Designing a minibinder against phospholipase D

The site on this phospholipase D from Hyphomicrobiales poses a mixed chemical problem: charged loop residues and an aromatic ring lie beside a patch of nonpolar side chains. A binder must cover that surface while compensating any polar groups it takes out of water. Ours has 64 residues and meets the site with two helices.

Target sequence: MRFVIALLLVFANTQSVLATQPVAAKVSVCFTPSEQCEDRIVAEIDRARASIRVQAYGFTSLPIIQALQRAAGRGVEVLAILDKTNERKYSGATLLEAAGIPVWIDYMQSIAHNKIIVIDESLVIGGSYNYTAAAQRRNAENVTFIDGREVAREFLANWDSRLKASRAFEGPNSVSNKEAN

Starting binder: MKIEKLARDIIEEVMEEFVKDYREETGEDPSEEAAEELFREFVEYLDDNFEDLLEIAIAIEKLR

Folding the sequences together gives this model.
């Protein structure tokens, strides 16, 4: 009886410990509106060589979308999971699909609120910055660039987990009511 | 395509999506109080995103 209680408490506490252990990474930061963080994000996408995984809530920045299209045009494997507010005809999702980039909609939660780009399984771009013009021009945002394969692996594992709870985006006809005509 | 038509189309599409998402989450049409909250969220979303959405819409229409 004492070991069963201790085991349950240990599992509750060890889940927290096992989920997060410190790892080394090189980190730089960018702050808006005073710094050109959109340009830095675009520059990292333009340097991608193998893979990009996107996980986004606000996804309306044409420069960032076009950088992703250029990466796909170079043969980089670009995959995106977006919040359901992007499931529209006039959205960045439509532009990605037009470039042959697979897009999924994370719909199981009220909000898919991540703002993450993982590049080449080694660079994580994170922070508060939605991929919007407002984030660069009007908002106070922080963007964190984490160069570390161990950190990137953790974010990719979460990306894969959210994919399982996502549905494919289907162009201008992805809105559920379009089939009713 | 005229910019005024694109602007109207964006606004209508976003409004329809806000109402649709509410119905999917709750199973109901919004009450009067929920409609006021939903409208506030809609206005804030447009304030943050309308210029971007217009640029996106222009880019999409150029694909045709």
């Amino acid at each position: 009886m004492r070991f069963v209680i201790a085991l349950l408490l240990v599992f509750a506490n060890t889940q927290s410990v096992l989920a997060t252990q410190p790892v080394a990474a090189k980190v730089s930061v960018c702050f808006t509106p005073s710094e050109q963080c959109e340009d830095r994000i675009v520059a990292e996408i333009d340097r991608a060589r193998a893979s990009i995984r996107v996980q986004a809530y606000g996804f309306t920045s044409l420069p960032i979308i076009q950088a992703l299209q250029r990466a796909a045009g170079r043969g980089v494997e670009v995959l995106a999971i977006l919040d359901k507010t992007n499931e529209r005809k006039y959205s960045g999702a439509t532009l990605l699909e037009a470039a042959g980039i697979p897009v999924w909609i994370d719909y199981m939660q009220s909000i898919a609120h991540n703002k993450i780009i993982v590049i080449d399984e080694s660079l994580v771009i994170g922070g508060s910055y939605n991929y919007t013009a407002a984030a660069q021009r009007r908002n106070a945002e922080n963007v964190t660039f984490i160069d570390g394969r161990e950190v990137a692996r953790e974010f990719l594992a979460n990306w894969d987990s959210r994919l399982k709870a996502s549905r494919a985006f289907e162009g201008p006809n992805s809105v559920s009511n379009k089939e009713a005509n | 395509m005229k910019i005024e038509k694109l602007a109207r189309d964006i606004i209508e599409e976003v409004m329809e999506e806000f109402v649709k998402d509410y119905r999917e989450e709750t199973g109901e049409d919004p009450s009067e109080e929920a409609a006021e909250e939903l409208f506030r969220e809609f206005v804030e979303y447009l304030d943050d995103n309308f210029e971007d959405l217009l640029e996106i819409a222009i880019a999409i229409e150029k694909l045709r």

All structures and binding outcomes here are computational estimates, and none has been measured. Each candidate is made from the current lead, initially the starting binder, and compared with it. Replacements are always in the binder.

1. L53S changes a helix 2 leucine that rests against target T60. Evaluated for its effect on binding, it receives an unfavorable prediction. Serine only grazes target T60 and R88, and binder Y45 stops packing against that arginine. The leucine's nonpolar bulk probably supports this part of the interface.

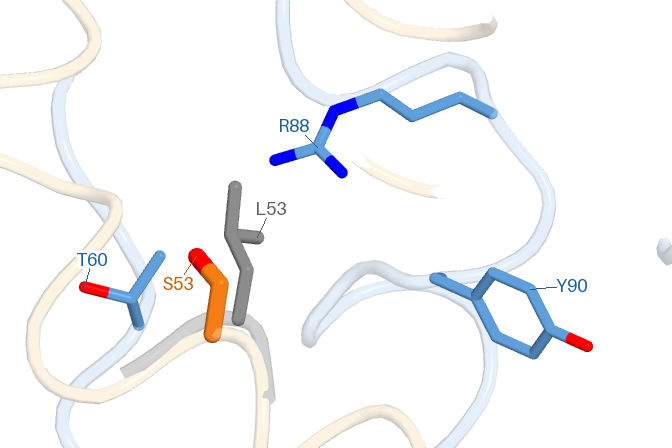
L53S near target T60, R88 and Y90, with the old side chain gray, the new one orange and target residues blue. Each close-up shows one of several predicted models, with close polar atoms joined by dashes; the discussion ignores those that don't recur across predictions.

2. E13D comes with N49F. On helix 1, E13 lies against target R88 and K89 and hydrogen-bonds to the backbone of K89 and Y90; on helix 2, N49 hydrogen-bonds to target T60. Predicted affinity is lower than the current lead's. D13 merely brushes target R88, while F49 meets target G58 and T132. Both positions lose hydrogen bonds, so either could be responsible.

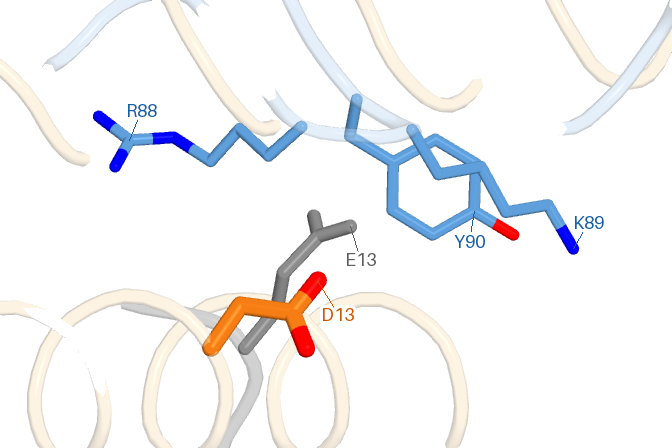
E13D beside target R88, K89 and Y90.

3. E13R reverses the charge that holds the target's K89–Y90 backbone, and K20L removes a helix 1 lysine near the like-charged target R167. The pair is expected to weaken the complex greatly. L20 touches target E179, while R13 loses the backbone bonds and brings positive charge near target K89. That mismatch is the likelier cause, although it is not tested alone.

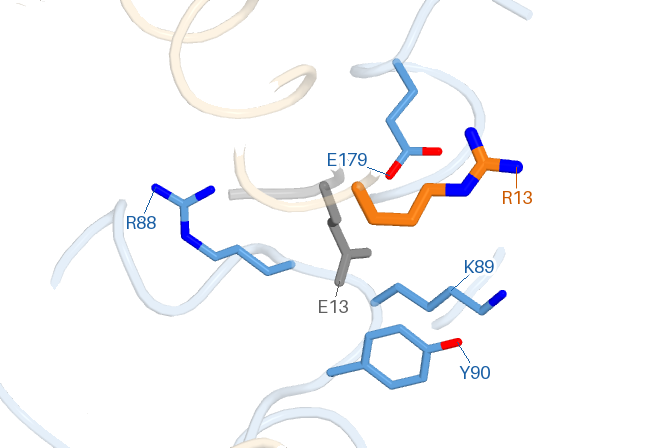
E13R with target R88, K89, Y90 and E179.

4. D21I replaces a helix 1 aspartate that leans on target K84. The variant probably binds better, according to the prediction. Isoleucine contacts both K84 and T85 of the target, and binder E17 gains packing with target T85 and a salt bridge to R88. A branched hydrocarbon plausibly suits the nonpolar parts of lysine and threonine. D21I is carried forward in the current lead.

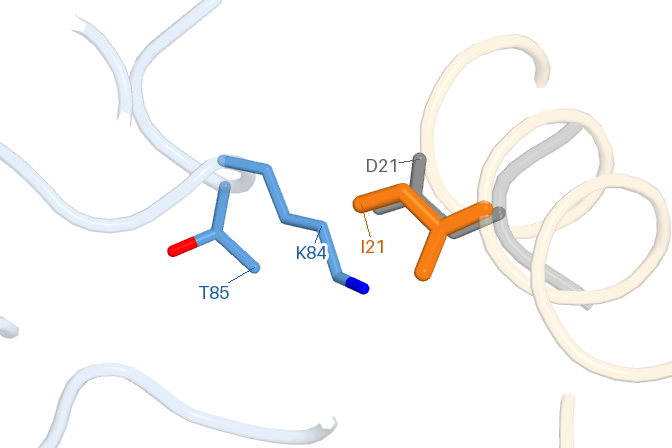
D21I beside target K84 and T85.

5. I56M and A57Y alter neighbors on helix 2: I56 nestles among target T60, I65, S91 and L95, and A57 touches target Y90. The computed call is strongly unfavorable. Methionine trades target I65 and L95 for Y90 and G92. Y57 still meets target Y90, but binder L6 and I10 lose that ring, suggesting crowding by one or both replacements.

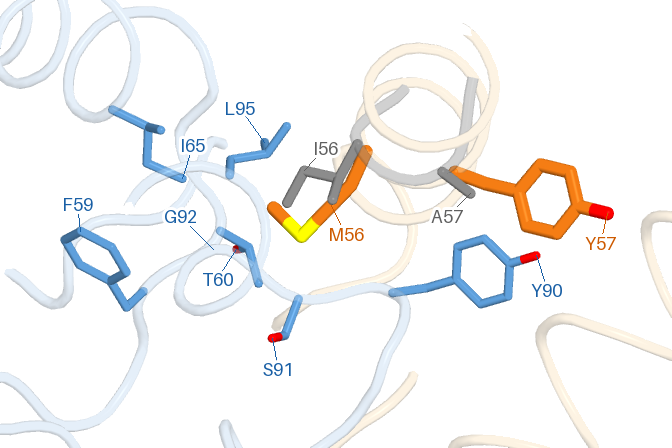
I56M and A57Y among target T60, I65, Y90, S91, G92 and L95.

6. I21F enlarges the residue against target K84 and T85, while L53E puts a charge where leucine meets target T60. Modelled affinity is much lower. F21 keeps only target T85, and E53 leaves T60 for a salt bridge with target R88. Binder I10, V14 and E17 also lose packing. The new ion pair apparently cannot make up for these losses, though the blame cannot be divided.

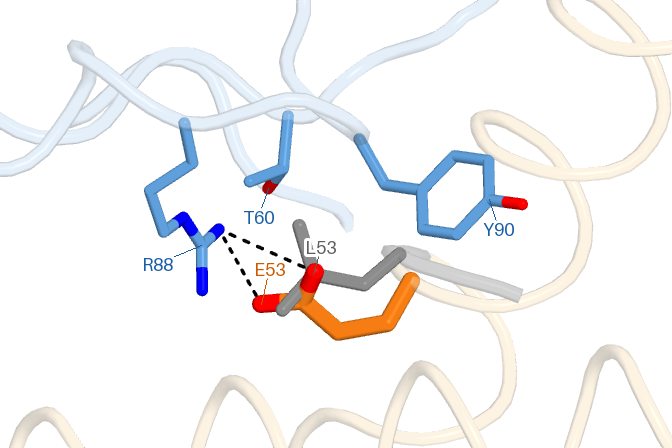
L53E near target T60, R88 and Y90.

7. E13S shortens the side chain bonded to the target's K89–Y90 backbone, and N49D makes an acid of the amide that touches and hydrogen-bonds to target T60. Together they are expected to weaken the complex severely. The binder cannot be placed reliably, so there are no new contacts to explain the result.

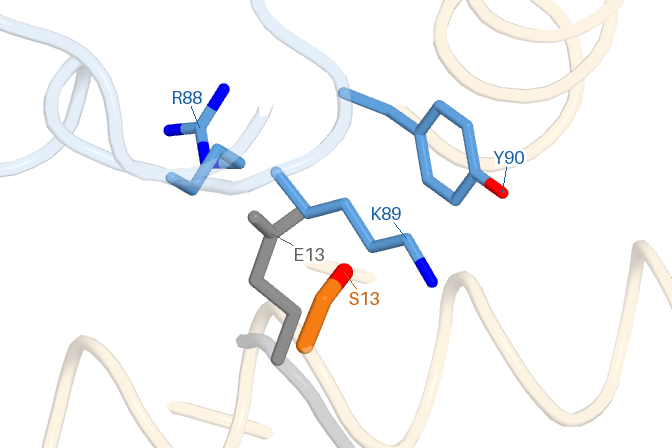
E13S with target R88, K89 and Y90.

8. S31D changes a binder loop residue with no lasting target contact. The variant is predicted to bind about equally well. Aspartate also finds no steady partner, which probably explains the indifference, and the current lead keeps serine.

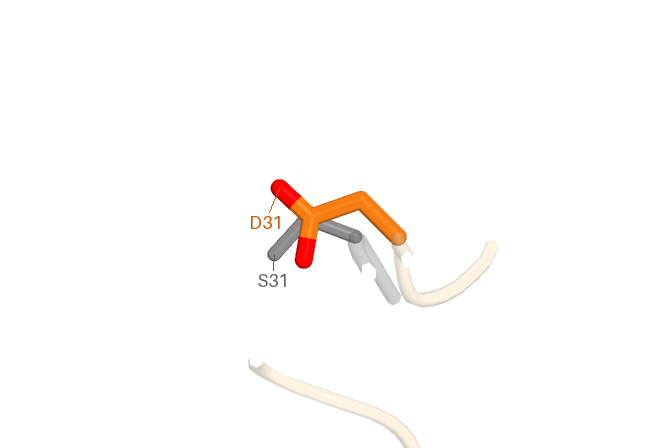
S31D, with no target residue close enough to draw.

9. A57Q lengthens the alanine that sits against target Y90. The predicted effect on binding is strongly unfavorable. Glutamine still reaches the ring, but binder L6 and I10 lose it, as they do in candidate 5. This single replacement suggests that position 57 must be small for both helices to close around the tyrosine.

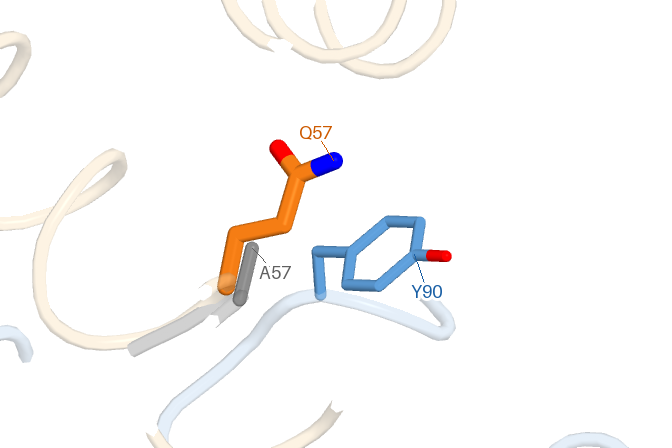
A57Q beside target Y90.

10. Y45Q replaces a helix 2 tyrosine that lies along target R88 and hydrogen-bonds to it. Computed affinity falls far below the current lead's. Glutamine makes no stable target contact. Binder V14 also loses target R88, while binder N49 loses its hydrogen bond to target T60 and binder L53 its packing there. The ring seems to organize more than its own contact.

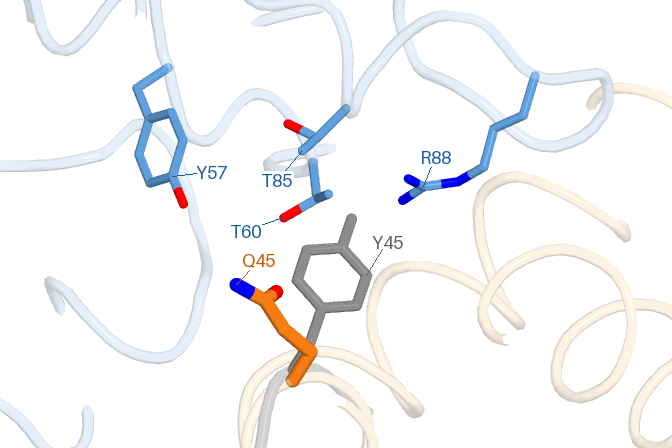
Y45Q with target Y57, T60, T85 and R88.

11. D47E extends a helix 2 aspartate that, in the current lead, only skims target R138. It is expected to leave the complex essentially unchanged. Glutamate makes the same glancing contact with the same charge, so length appears to matter little here. It is not kept.

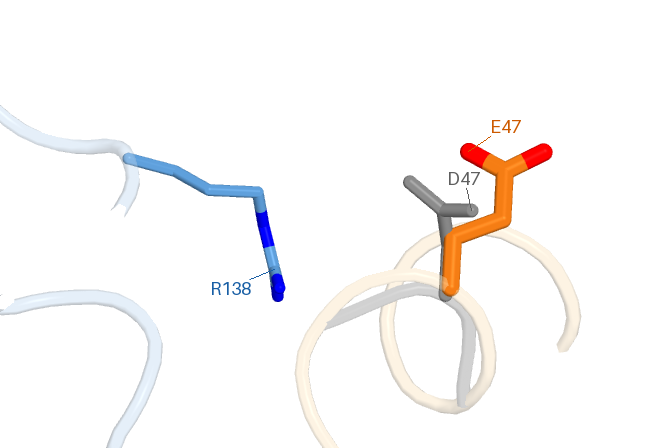
D47E near target R138.

12. E17N and E24R both lie on helix 1. E17 contacts target T85, packs and pairs with R88, and hydrogen-bonds to the E87 backbone; binder E24 has no steady partner. The prediction is that this variant probably binds better. N17 gives up the salt bridge but retains the backbone bond and packing against target R88, while R24 forms a salt bridge with target E87. Binder E13 gains contact with target Y90. Less negative charge near the target's glutamate may help, and both replacements enter the current lead.

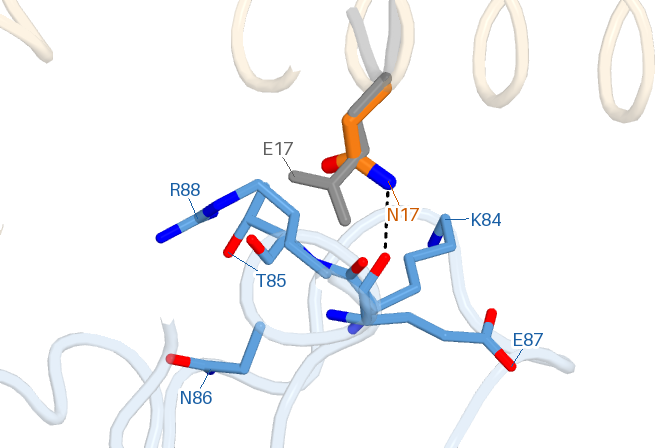
E17N beside target K84, T85, N86, E87 and R88.

13. E13Y and N49Y introduce two rings. E13 now packs along target R88 through Y90, with a salt bridge to R88 as well as its backbone bonds, and binder N49 holds target T60. The computed verdict is strongly unfavorable. Y13 touches target K89 and Y90 without those polar bonds, and Y49 shifts to target T132. Packing seems a poor substitute for hydrogen bonding at one or both positions.

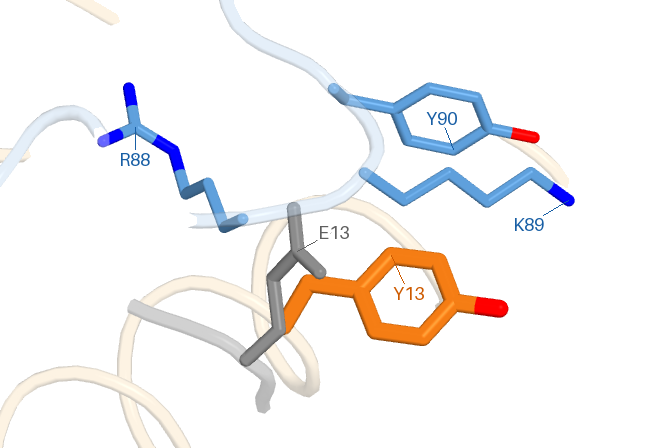
E13Y beside target R88, K89 and Y90.

14. E13D shortens that same glutamate on the target's R88–Y90 loop, and D29E changes a binder loop residue with no steady contact. Predicted affinity is similar, and the current lead stands. D13 loses the salt bridge but keeps the packing and backbone bonds, while E29 remains unengaged. Aspartate can apparently serve here; its poorer fit in candidate 2 may reflect N49F or the earlier lead.

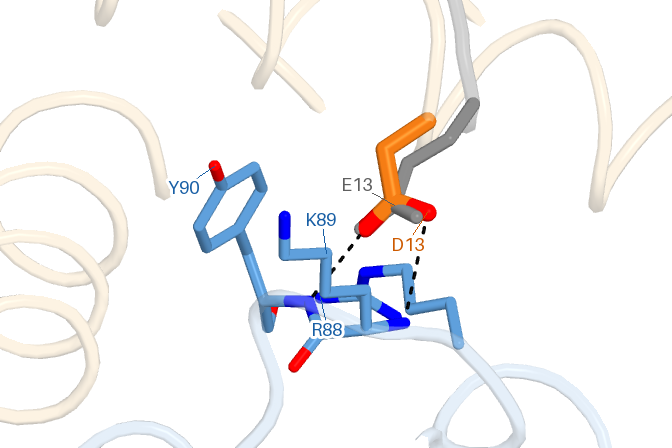
E13D with target R88, K89 and Y90.

15. N17E restores glutamate where asparagine bonds to the target's E87 backbone and rests on R88. This is expected to weaken the complex. E17 regains target T85 and the R88 salt bridge but lacks the backbone bond, and binder E13 loses its packing on target Y90. With binder R24 unchanged, the comparison isolates a benefit of N17, perhaps because a neutral amide suits the backbone beside an acidic side chain.

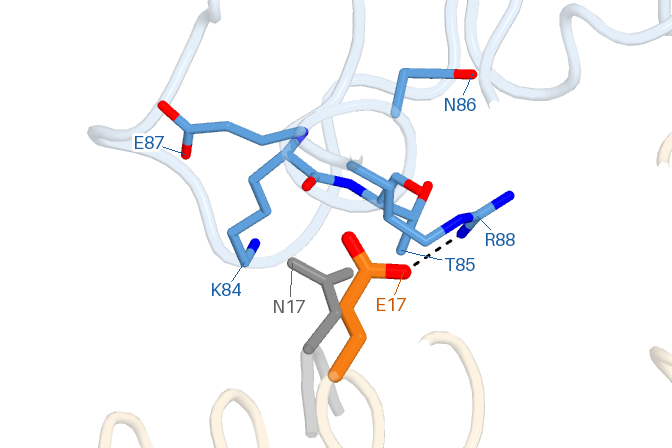
N17E beside target K84, T85, N86, E87 and R88.

16. I10V trims a helix 1 contact with target Y90, and E13D shortens the acid bound to the target's R88–Y90 loop. In the model, the variant probably binds about equally well. Valine still meets the ring, and aspartate again keeps the backbone bonds without the salt bridge. The essential contacts appear to survive, but neither replacement is adopted.

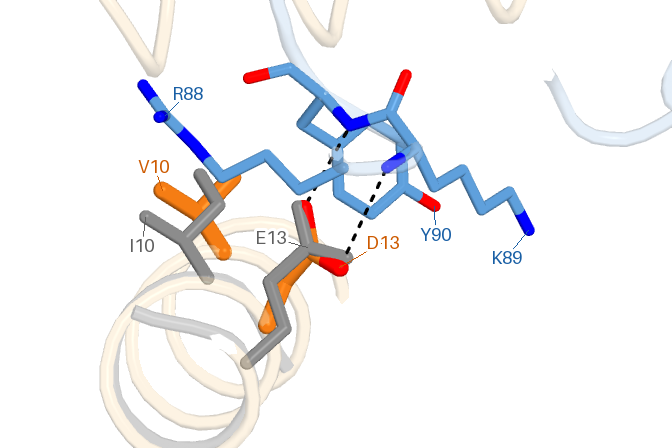
I10V and E13D near target R88, K89 and Y90.

17. D47L and E51V remove two acids from helix 2. In the current lead, D47 hydrogen-bonds through its own backbone to target R138, and E51 has no persistent contact. The predicted effect is neutral. L47 scarcely reaches target R138 and V51 stays unengaged, suggesting that neither acid is essential. The current lead is retained.

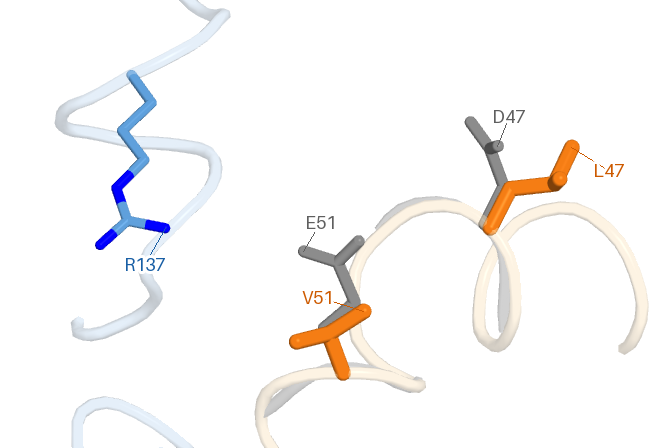
D47L and E51V with target R137.

The best design overall is candidate 12, which carries D21I, E17N and E24R. It is predicted to bind better than the starting binder, and its interface is modelled with confidence.

Final binder: MKIEKLARDIIEEVMENFVKIYRRETGEDPSEEAAEELFREFVEYLDDNFEDLLEIAIAIEKLR

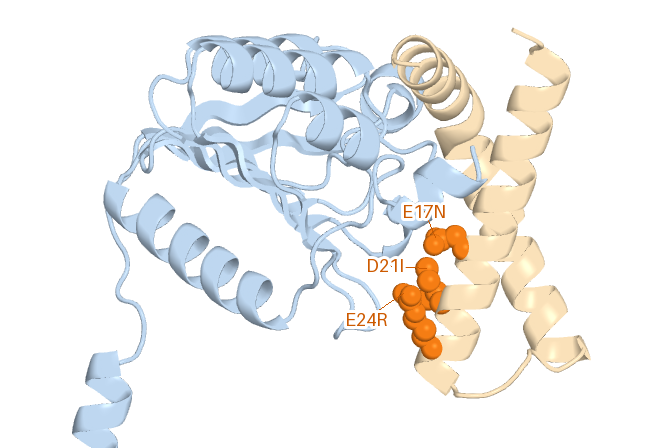
The final complex, with the target pale blue, the binder pale orange and side chains that differ from the start as orange spheres.

The predictions favor a binder that encloses target Y90 with nonpolar L6, I10 and I60, a small A57 and a hydrogen bond from E61. Target R88 is best flanked by binder V14 and an aromatic, hydrogen-bonding Y45. Binder position 13 calls for an acid that reaches the target's K89–Y90 backbone: glutamate or, in the final background, aspartate. Around target T60, the favored arrangement combines the binder's polar N49 and D52 with aliphatic L53 and I56, the last also reaching target I65 and L95.

Toward target K84, T85 and E87, the predictions prefer isoleucine at binder position 21 and a neutral amide at 17, accompanied by R24, whose separate contribution is unresolved. Binder positions 29, 31, 47 and 51 tolerate the replacements tried. The predictions argue against enlarging binder A57, removing the Y45 ring or making L53 polar, and, from paired replacements only, against rings at 49 or a nonacidic residue at 13. They also discourage gaining a salt bridge to target R88 at the expense of packing or backbone hydrogen bonds.